Q: What is the target?

A: Phosphopantetheine adenylyltransferase from Finegoldia magna, an enzyme of coenzyme A biosynthesis.

Q: The target sequence is MNKTKVLYPGSFDPITNGHMDIIERSAKIFEEVNVAVVKNIQKKSTFTLEQRVEMIEKACKHLSNVKIHQFEGLTVDFAKQIGCSTIIRGLRAVSDFESEMQMSLANKKLNDELETLFLVADGKYAFLSSSIVREIASYGADISELVPENIVEDIKQRFNDK

The starting binder is SAAKRLAELKAKFLKLPIRNPDIMEKLHDELVELTKAMEDLDKESKVKIMERVIDVLESEGIEAARKVILEEIEIVRSQ

Backbone model:
Amino acid sequence: MNKTKVLYPGSFDPITNGHMDIIERSAKIFEEVNVAVVKNIQKKSTFTLEQRVEMIEKACKHLSNVKIHQFEGLTVDFAKQIGCSTIIRGLRAVSDFESEMQMSLANKKLNDELETLFLVADGKYAFLSSSIVREIASYGADISELVPENIVEDIKQRFNDK
Amino acid sequence: SAAKRLAELKAKFLKLPIRNPDIMEKLHDELVELTKAMEDLDKESKVKIMERVIDVLESEGIEAARKVILEEIEIVRSQ
Repeated sequence: MNKTKVLYPGSFDPITNGHMDIIERSAKIFEEVNVAVVKNIQKKSTFTLEQRVEMIEKACKHLSNVKIHQFEGLTVDFAKQIGCSTIIRGLRAVSDFESEMQMSLANKKLNDELETLFLVADGKYAFLSSSIVREIASYGADISELVPENIVEDIKQRFNDK
Repeated sequence: SAAKRLAELKAKFLKLPIRNPDIMEKLHDELVELTKAMEDLDKESKVKIMERVIDVLESEGIEAARKVILEEIEIVRSQ
């Protein structure tokens, strides 16, 4: 039996139900799904790296074949480090497909044993992103159903300064 | 505030059980167009328009709300 380990990299600032759709579908297809939070030292995130990892751990605790990581540097190097031959990306209706393809080609040139697979997002998540979740939450509007239920309060707390 | 009402409207649209991406795209475009059309209105007028859209969405559903969005765009631009 061929074992397939896949890598799903992203900022997850925060994780959304659009991300969860991709993770859950990947967990049904592949033996192991490695969700990896990219540390970007040049960009200020809304949630700390630790907060993002903790929220993903909460969101994914029902999935026995999902592992959570954090890394800095090139995605292709991290994929090799953990023995993944496949990177998963979600493709939404609003995604810039040309940008995703250029990134995939660049990664392939750096490691020709690495494949990028795209999962087409469910239509109801076509316009759901971390940034729109942050926007809605910053104004105190209801983010339930946009993010996993068990992290709603974690997200709200970030914007509840008294 | 107008910004808070817009965030509420966006949240309600994102929660709709619409899986057809063409319908979701039309909704998104219509909301962007309404926001642009209202750009020069005072804050009270913007809030009233958004409250009307929210009220219709909750009481009559998405197709009625879309009609109101399009009507408001036309009214604002005819001025």

Where do they meet?

A: The site combines a target helix bearing Ile132, Glu135, Ile136 and Tyr139 with loops bearing Phe127, Asp142 and Leu146. The binder faces it with its first two helices. Every structure and outcome here comes from prediction, with no binding measured.

Q: The binder's Ala7, in helix 1, rests against the target's Tyr139. What does Ala7Glu do?

A: Predicted affinity falls sharply, and the variant has no reliable pose. A longer, charged side chain probably cannot fit where a methyl group meets the ring. The starting design remains the parent, the best so far on which each swap is made.

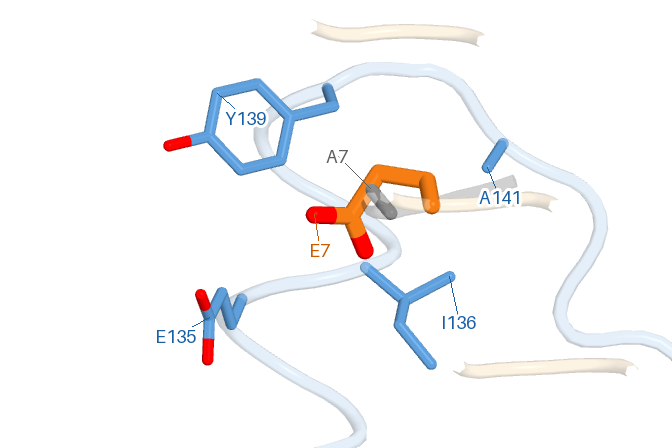
Ala7Glu near the target's Glu135, Ile136, Tyr139 and Ala141, with the old side chain gray, the new one orange and target residues blue. Dashes in these pictures mark polar contacts in a single prediction; a bond that most other predictions lack is treated as absent in the text.

Q: A turn earlier, the binder's Lys4 just grazes Tyr139. What about Lys4Glu?

A: Predicted binding is essentially unchanged. Glu4 lies against Tyr139, and binder Lys10 picks up the target's Ile136, without a net benefit. This position seems to accept either charge, and the parent stays.

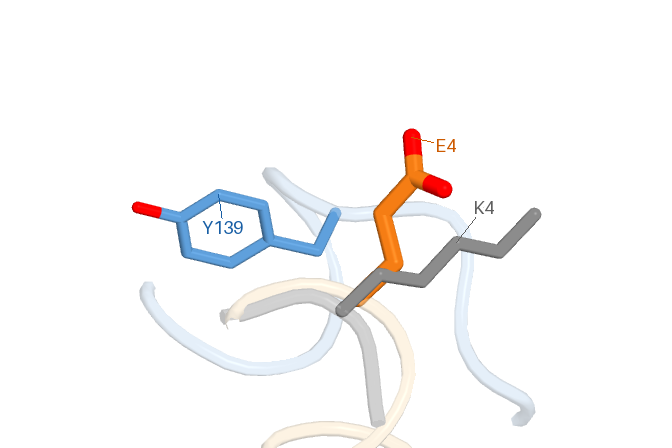
Lys4Glu beside the target's Tyr139.

Q: Arg52, in the binder's helix 3, has no lasting target contact. How does Arg52Lys fare?

A: It scores level with the parent and is not kept. Lysine retains the positive charge and likewise stays off the target.

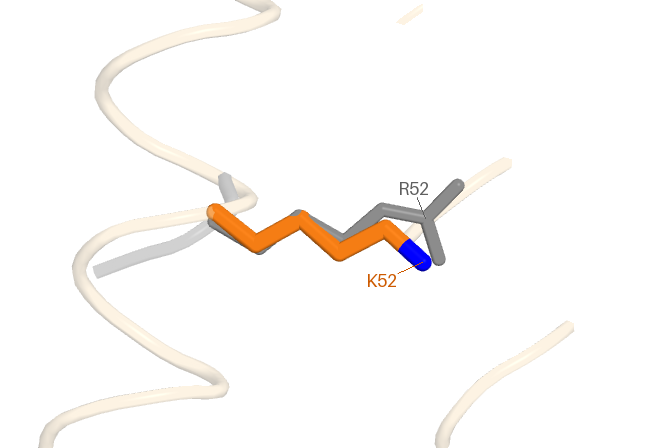
Arg52Lys, with no target residue near enough to draw.

Q: Binder Ala11, in helix 1, sits on the target's Ile136. What happens with Ala11Gln?

A: The swap is expected to hurt badly and is dropped. No dependable pose emerges, plausibly because a larger side chain crowds this close, nonpolar contact.

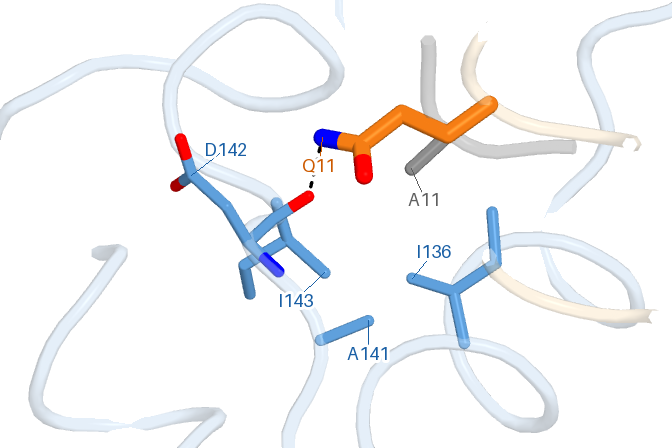
Ala11Gln among the target's Ile136, Ala141, Asp142 and Ile143.

Q: Further along that helix, Leu14 touches the target's Phe127, Ile132 and Leu146. And Leu14Met?

A: Predicted binding is reduced, so leucine stays. Methionine reaches the same residues, but binder Lys15 loses its hydrogen bond to the backbone of target Asp142. Leucine's branched shape may seat the helix better than a flexible, unbranched chain.

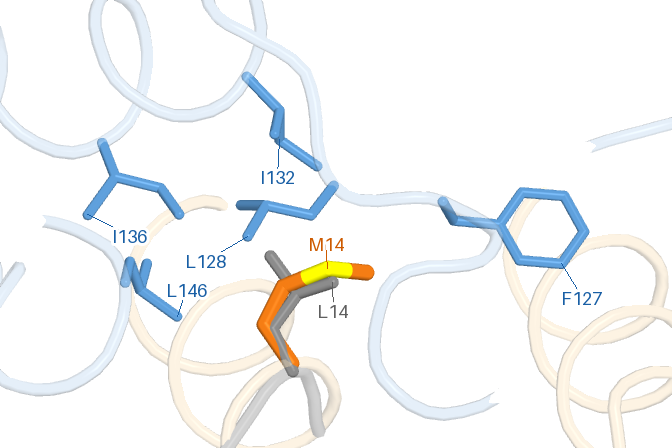
Leu14Met with the target's Phe127, Leu128, Ile132, Ile136 and Leu146.

Q: What does Leu14Phe do against that same hydrophobic patch?

A: It is far inferior by the score and is discarded. The pose becomes uncertain, perhaps because a rigid ring is too bulky. Together with methionine, this suggests that shape matters here beyond hydrophobicity.

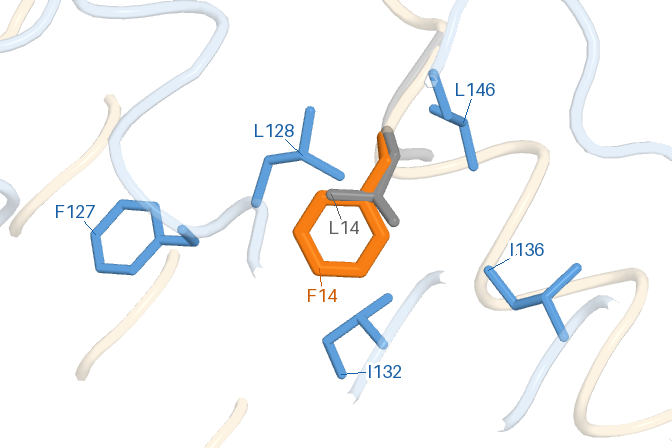
Leu14Phe with the target's Phe127, Leu128, Ile132, Ile136 and Leu146.

Q: In helix 2, the binder's Glu25 leans on target Phe127. What comes of Glu25Ser?

A: Predicted affinity holds steady, and the parent stands. Serine still touches Phe127, while binder Arg19 adds packing against target Asp122. Glutamate's length and charge appear dispensable.

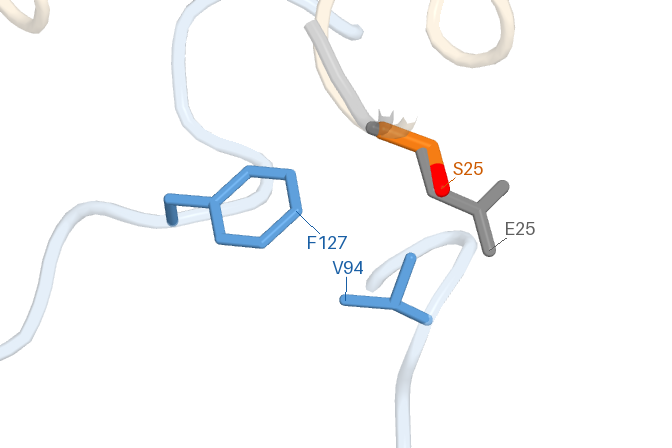
Glu25Ser near the target's Val94 and Phe127.

Q: His28, on the same binder helix, also contacts Phe127. What about His28Gly?

A: This is expected to enhance affinity greatly, and the variant becomes the parent. Gly28 has no stable target contact, but others change: binder Lys10 packs against Glu135 and Ile136, and binder Ile18 meets Tyr125, while Arg19 loses its salt bridge to Asp122. Glycine usually destabilizes a helix, so the likely benefit is space: removing the histidine ring may let the binder settle better around Phe127.

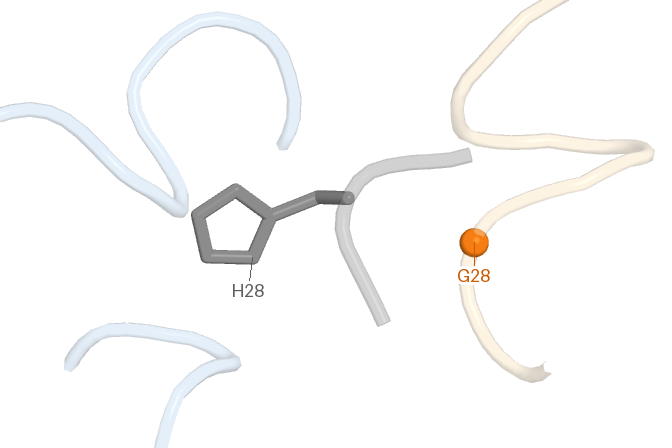
His28Gly, with the old binder laid onto the new pose and no target residue close enough to draw.

Q: Glu44, in binder helix 3, makes no regular contact with the target. Does Glu44Ala matter?

A: Predicted binding barely moves, and the swap is left behind. Alanine is also clear of the target, so this charge seems unimportant to the interface.

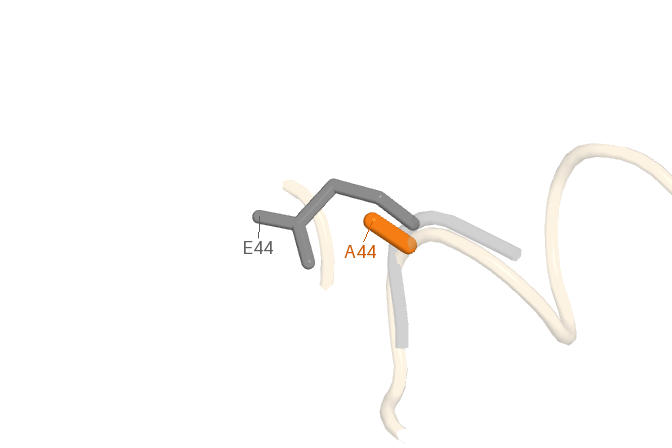
Glu44Ala, with no target residue in drawing range.

Q: Ala64, in binder helix 4, is off the interface too. What does Ala64Pro do?

A: The score is about the same, so the parent is retained. Pro64 gains no target contact. Proline can disrupt a helix, and this result says little about the binder's own stability.

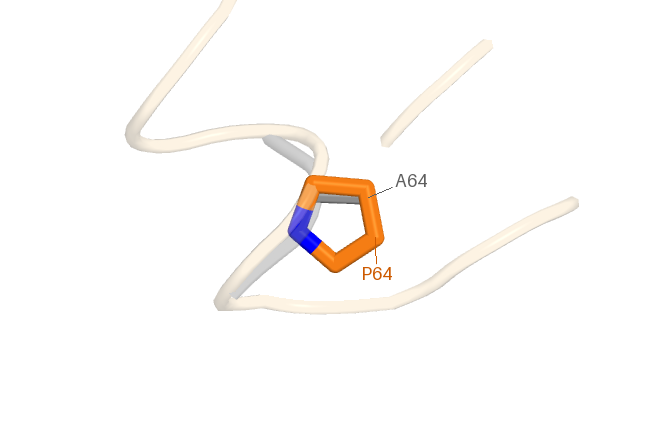
Ala64Pro, with no target residue nearby to show.

Q: In the parent, Pro17 of helix 1 touches the target's Lys124. How does Pro17Leu do?

A: Predicted affinity rises, and this variant takes over as parent. Leu17 packs against Phe127 instead, and covering that aromatic ring with a larger hydrophobic side chain probably explains the gain. Binder Lys15 gains a hydrogen bond to Ser144 but gives up its packing and backbone hydrogen bond with Asp142, and Leu14 loses touch with Ile132.

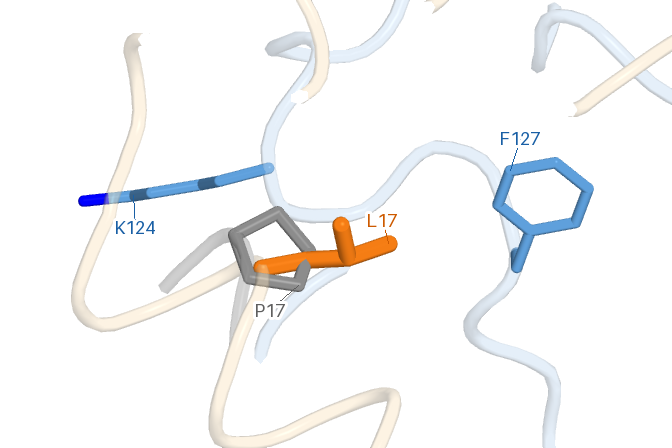
Pro17Leu beside the target's Lys124 and Phe127.

Q: Binder Thr35, in helix 2, now contacts Phe127. What about Thr35Asp?

A: It is expected to make little difference and is not adopted. Aspartate keeps the contact, and binder Val32 adds one with target Val94. Tolerance of a charge suggests that this position lies at the edge of the patch.

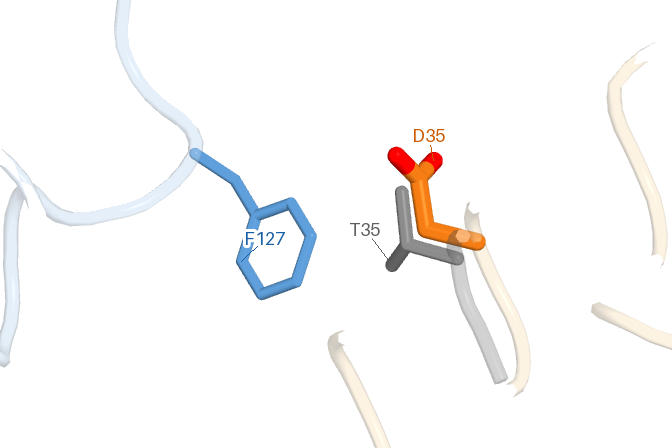
Thr35Asp next to the target's Phe127.

Q: Val32, on that binder helix, rests on the target's Ala93. And Val32Tyr?

A: Predicted binding is about unchanged, so valine stays. Tyrosine only brushes Phe127, and binder Phe13 loses its contact with that ring. The extra bulk seems to find no useful place to pack.

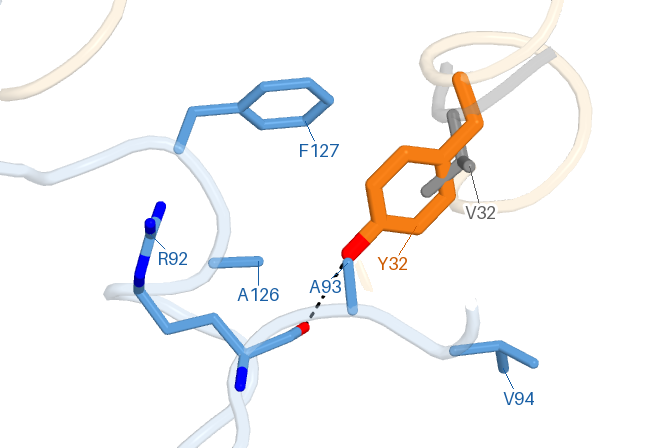
Val32Tyr near the target's Arg92, Ala93, Val94, Ala126 and Phe127.

Q: Its helix 2 neighbor Leu31 lies against target Phe127. What follows from Leu31Trp?

A: The swap is expected to reduce affinity and is set aside. Tryptophan still touches Phe127, and binder Leu14 and Ile18 gain contacts with Ile132 and Glu145, but Thr35 comes off Phe127. The large indole may disturb the fit around the ring.

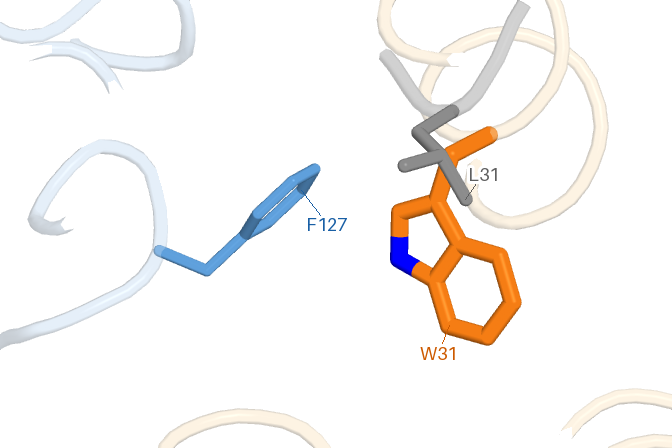
Leu31Trp against the target's Phe127.

Q: Back in helix 1, Ala11 still sits on the target's Ile136. What does Ala11Phe do?

A: It is inferior to the parent by the score. Phenylalanine spreads over Ile136, Asp142, Ile143 and Leu146, and binder Ile18 reaches Glu145. However, binder Lys15 loses both its salt bridge to Asp142 and its hydrogen bond to Ser144. As with glutamine, size is the likely problem, even though the ring touches more residues.

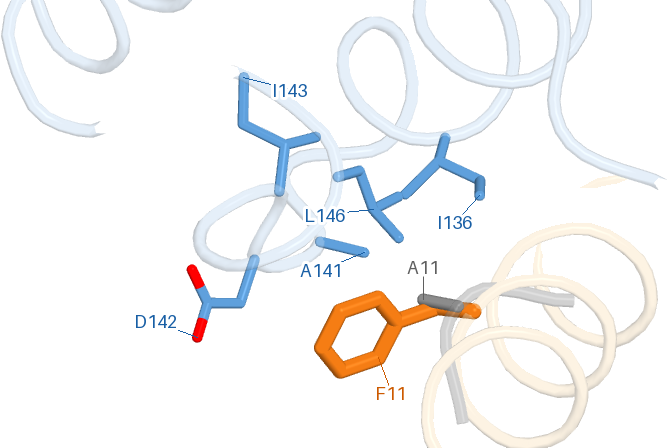
Ala11Phe among the target's Ile136, Ala141, Asp142, Ile143 and Leu146.

Q: Which design comes out best overall?

A: The one carrying His28Gly and Pro17Leu, with a confidently modelled interface and predicted binding far better than the start. Its sequence is SAAKRLAELKAKFLKLLIRNPDIMEKLGDELVELTKAMEDLDKESKVKIMERVIDVLESEGIEAARKVILEEIEIVRSQ

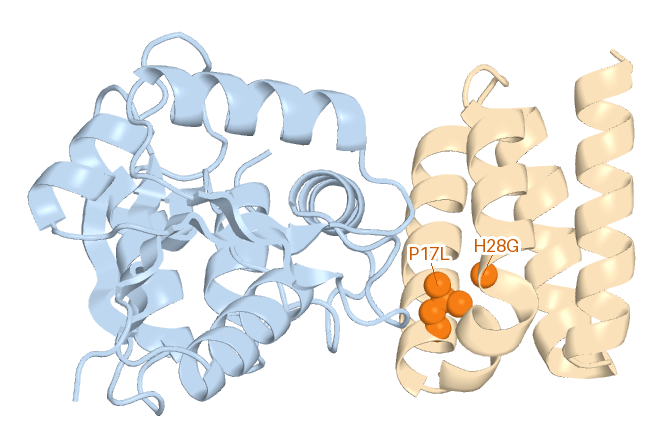
The whole final complex, with the target pale blue, the binder pale orange and the side chains that differ from the start as orange spheres.

Q: What does this target want from a binder?

A: The predictions favor a hydrophobic cradle around the target's Phe127, formed by binder Phe13, Leu14, Leu17, Met24 and Leu31, with Thr35 alongside and glycine leaving room at position 28. Leucine is preferred at 14, where it also reaches the target's Leu128 and Leu146. Small alanines suit positions 7 and 11, facing Tyr139 and Ile136. Around these, binder Lys10, Lys15 and Arg19 form modelled salt bridges with the target's Glu135, Asp142 and Glu145, though none is tested by its own swap.

Changes at binder positions 4, 25, 32 and 35, or away from the interface, have little predicted effect. The predictions argue against larger side chains at 7 and 11, methionine or phenylalanine at 14, histidine at 28 and tryptophan at 31.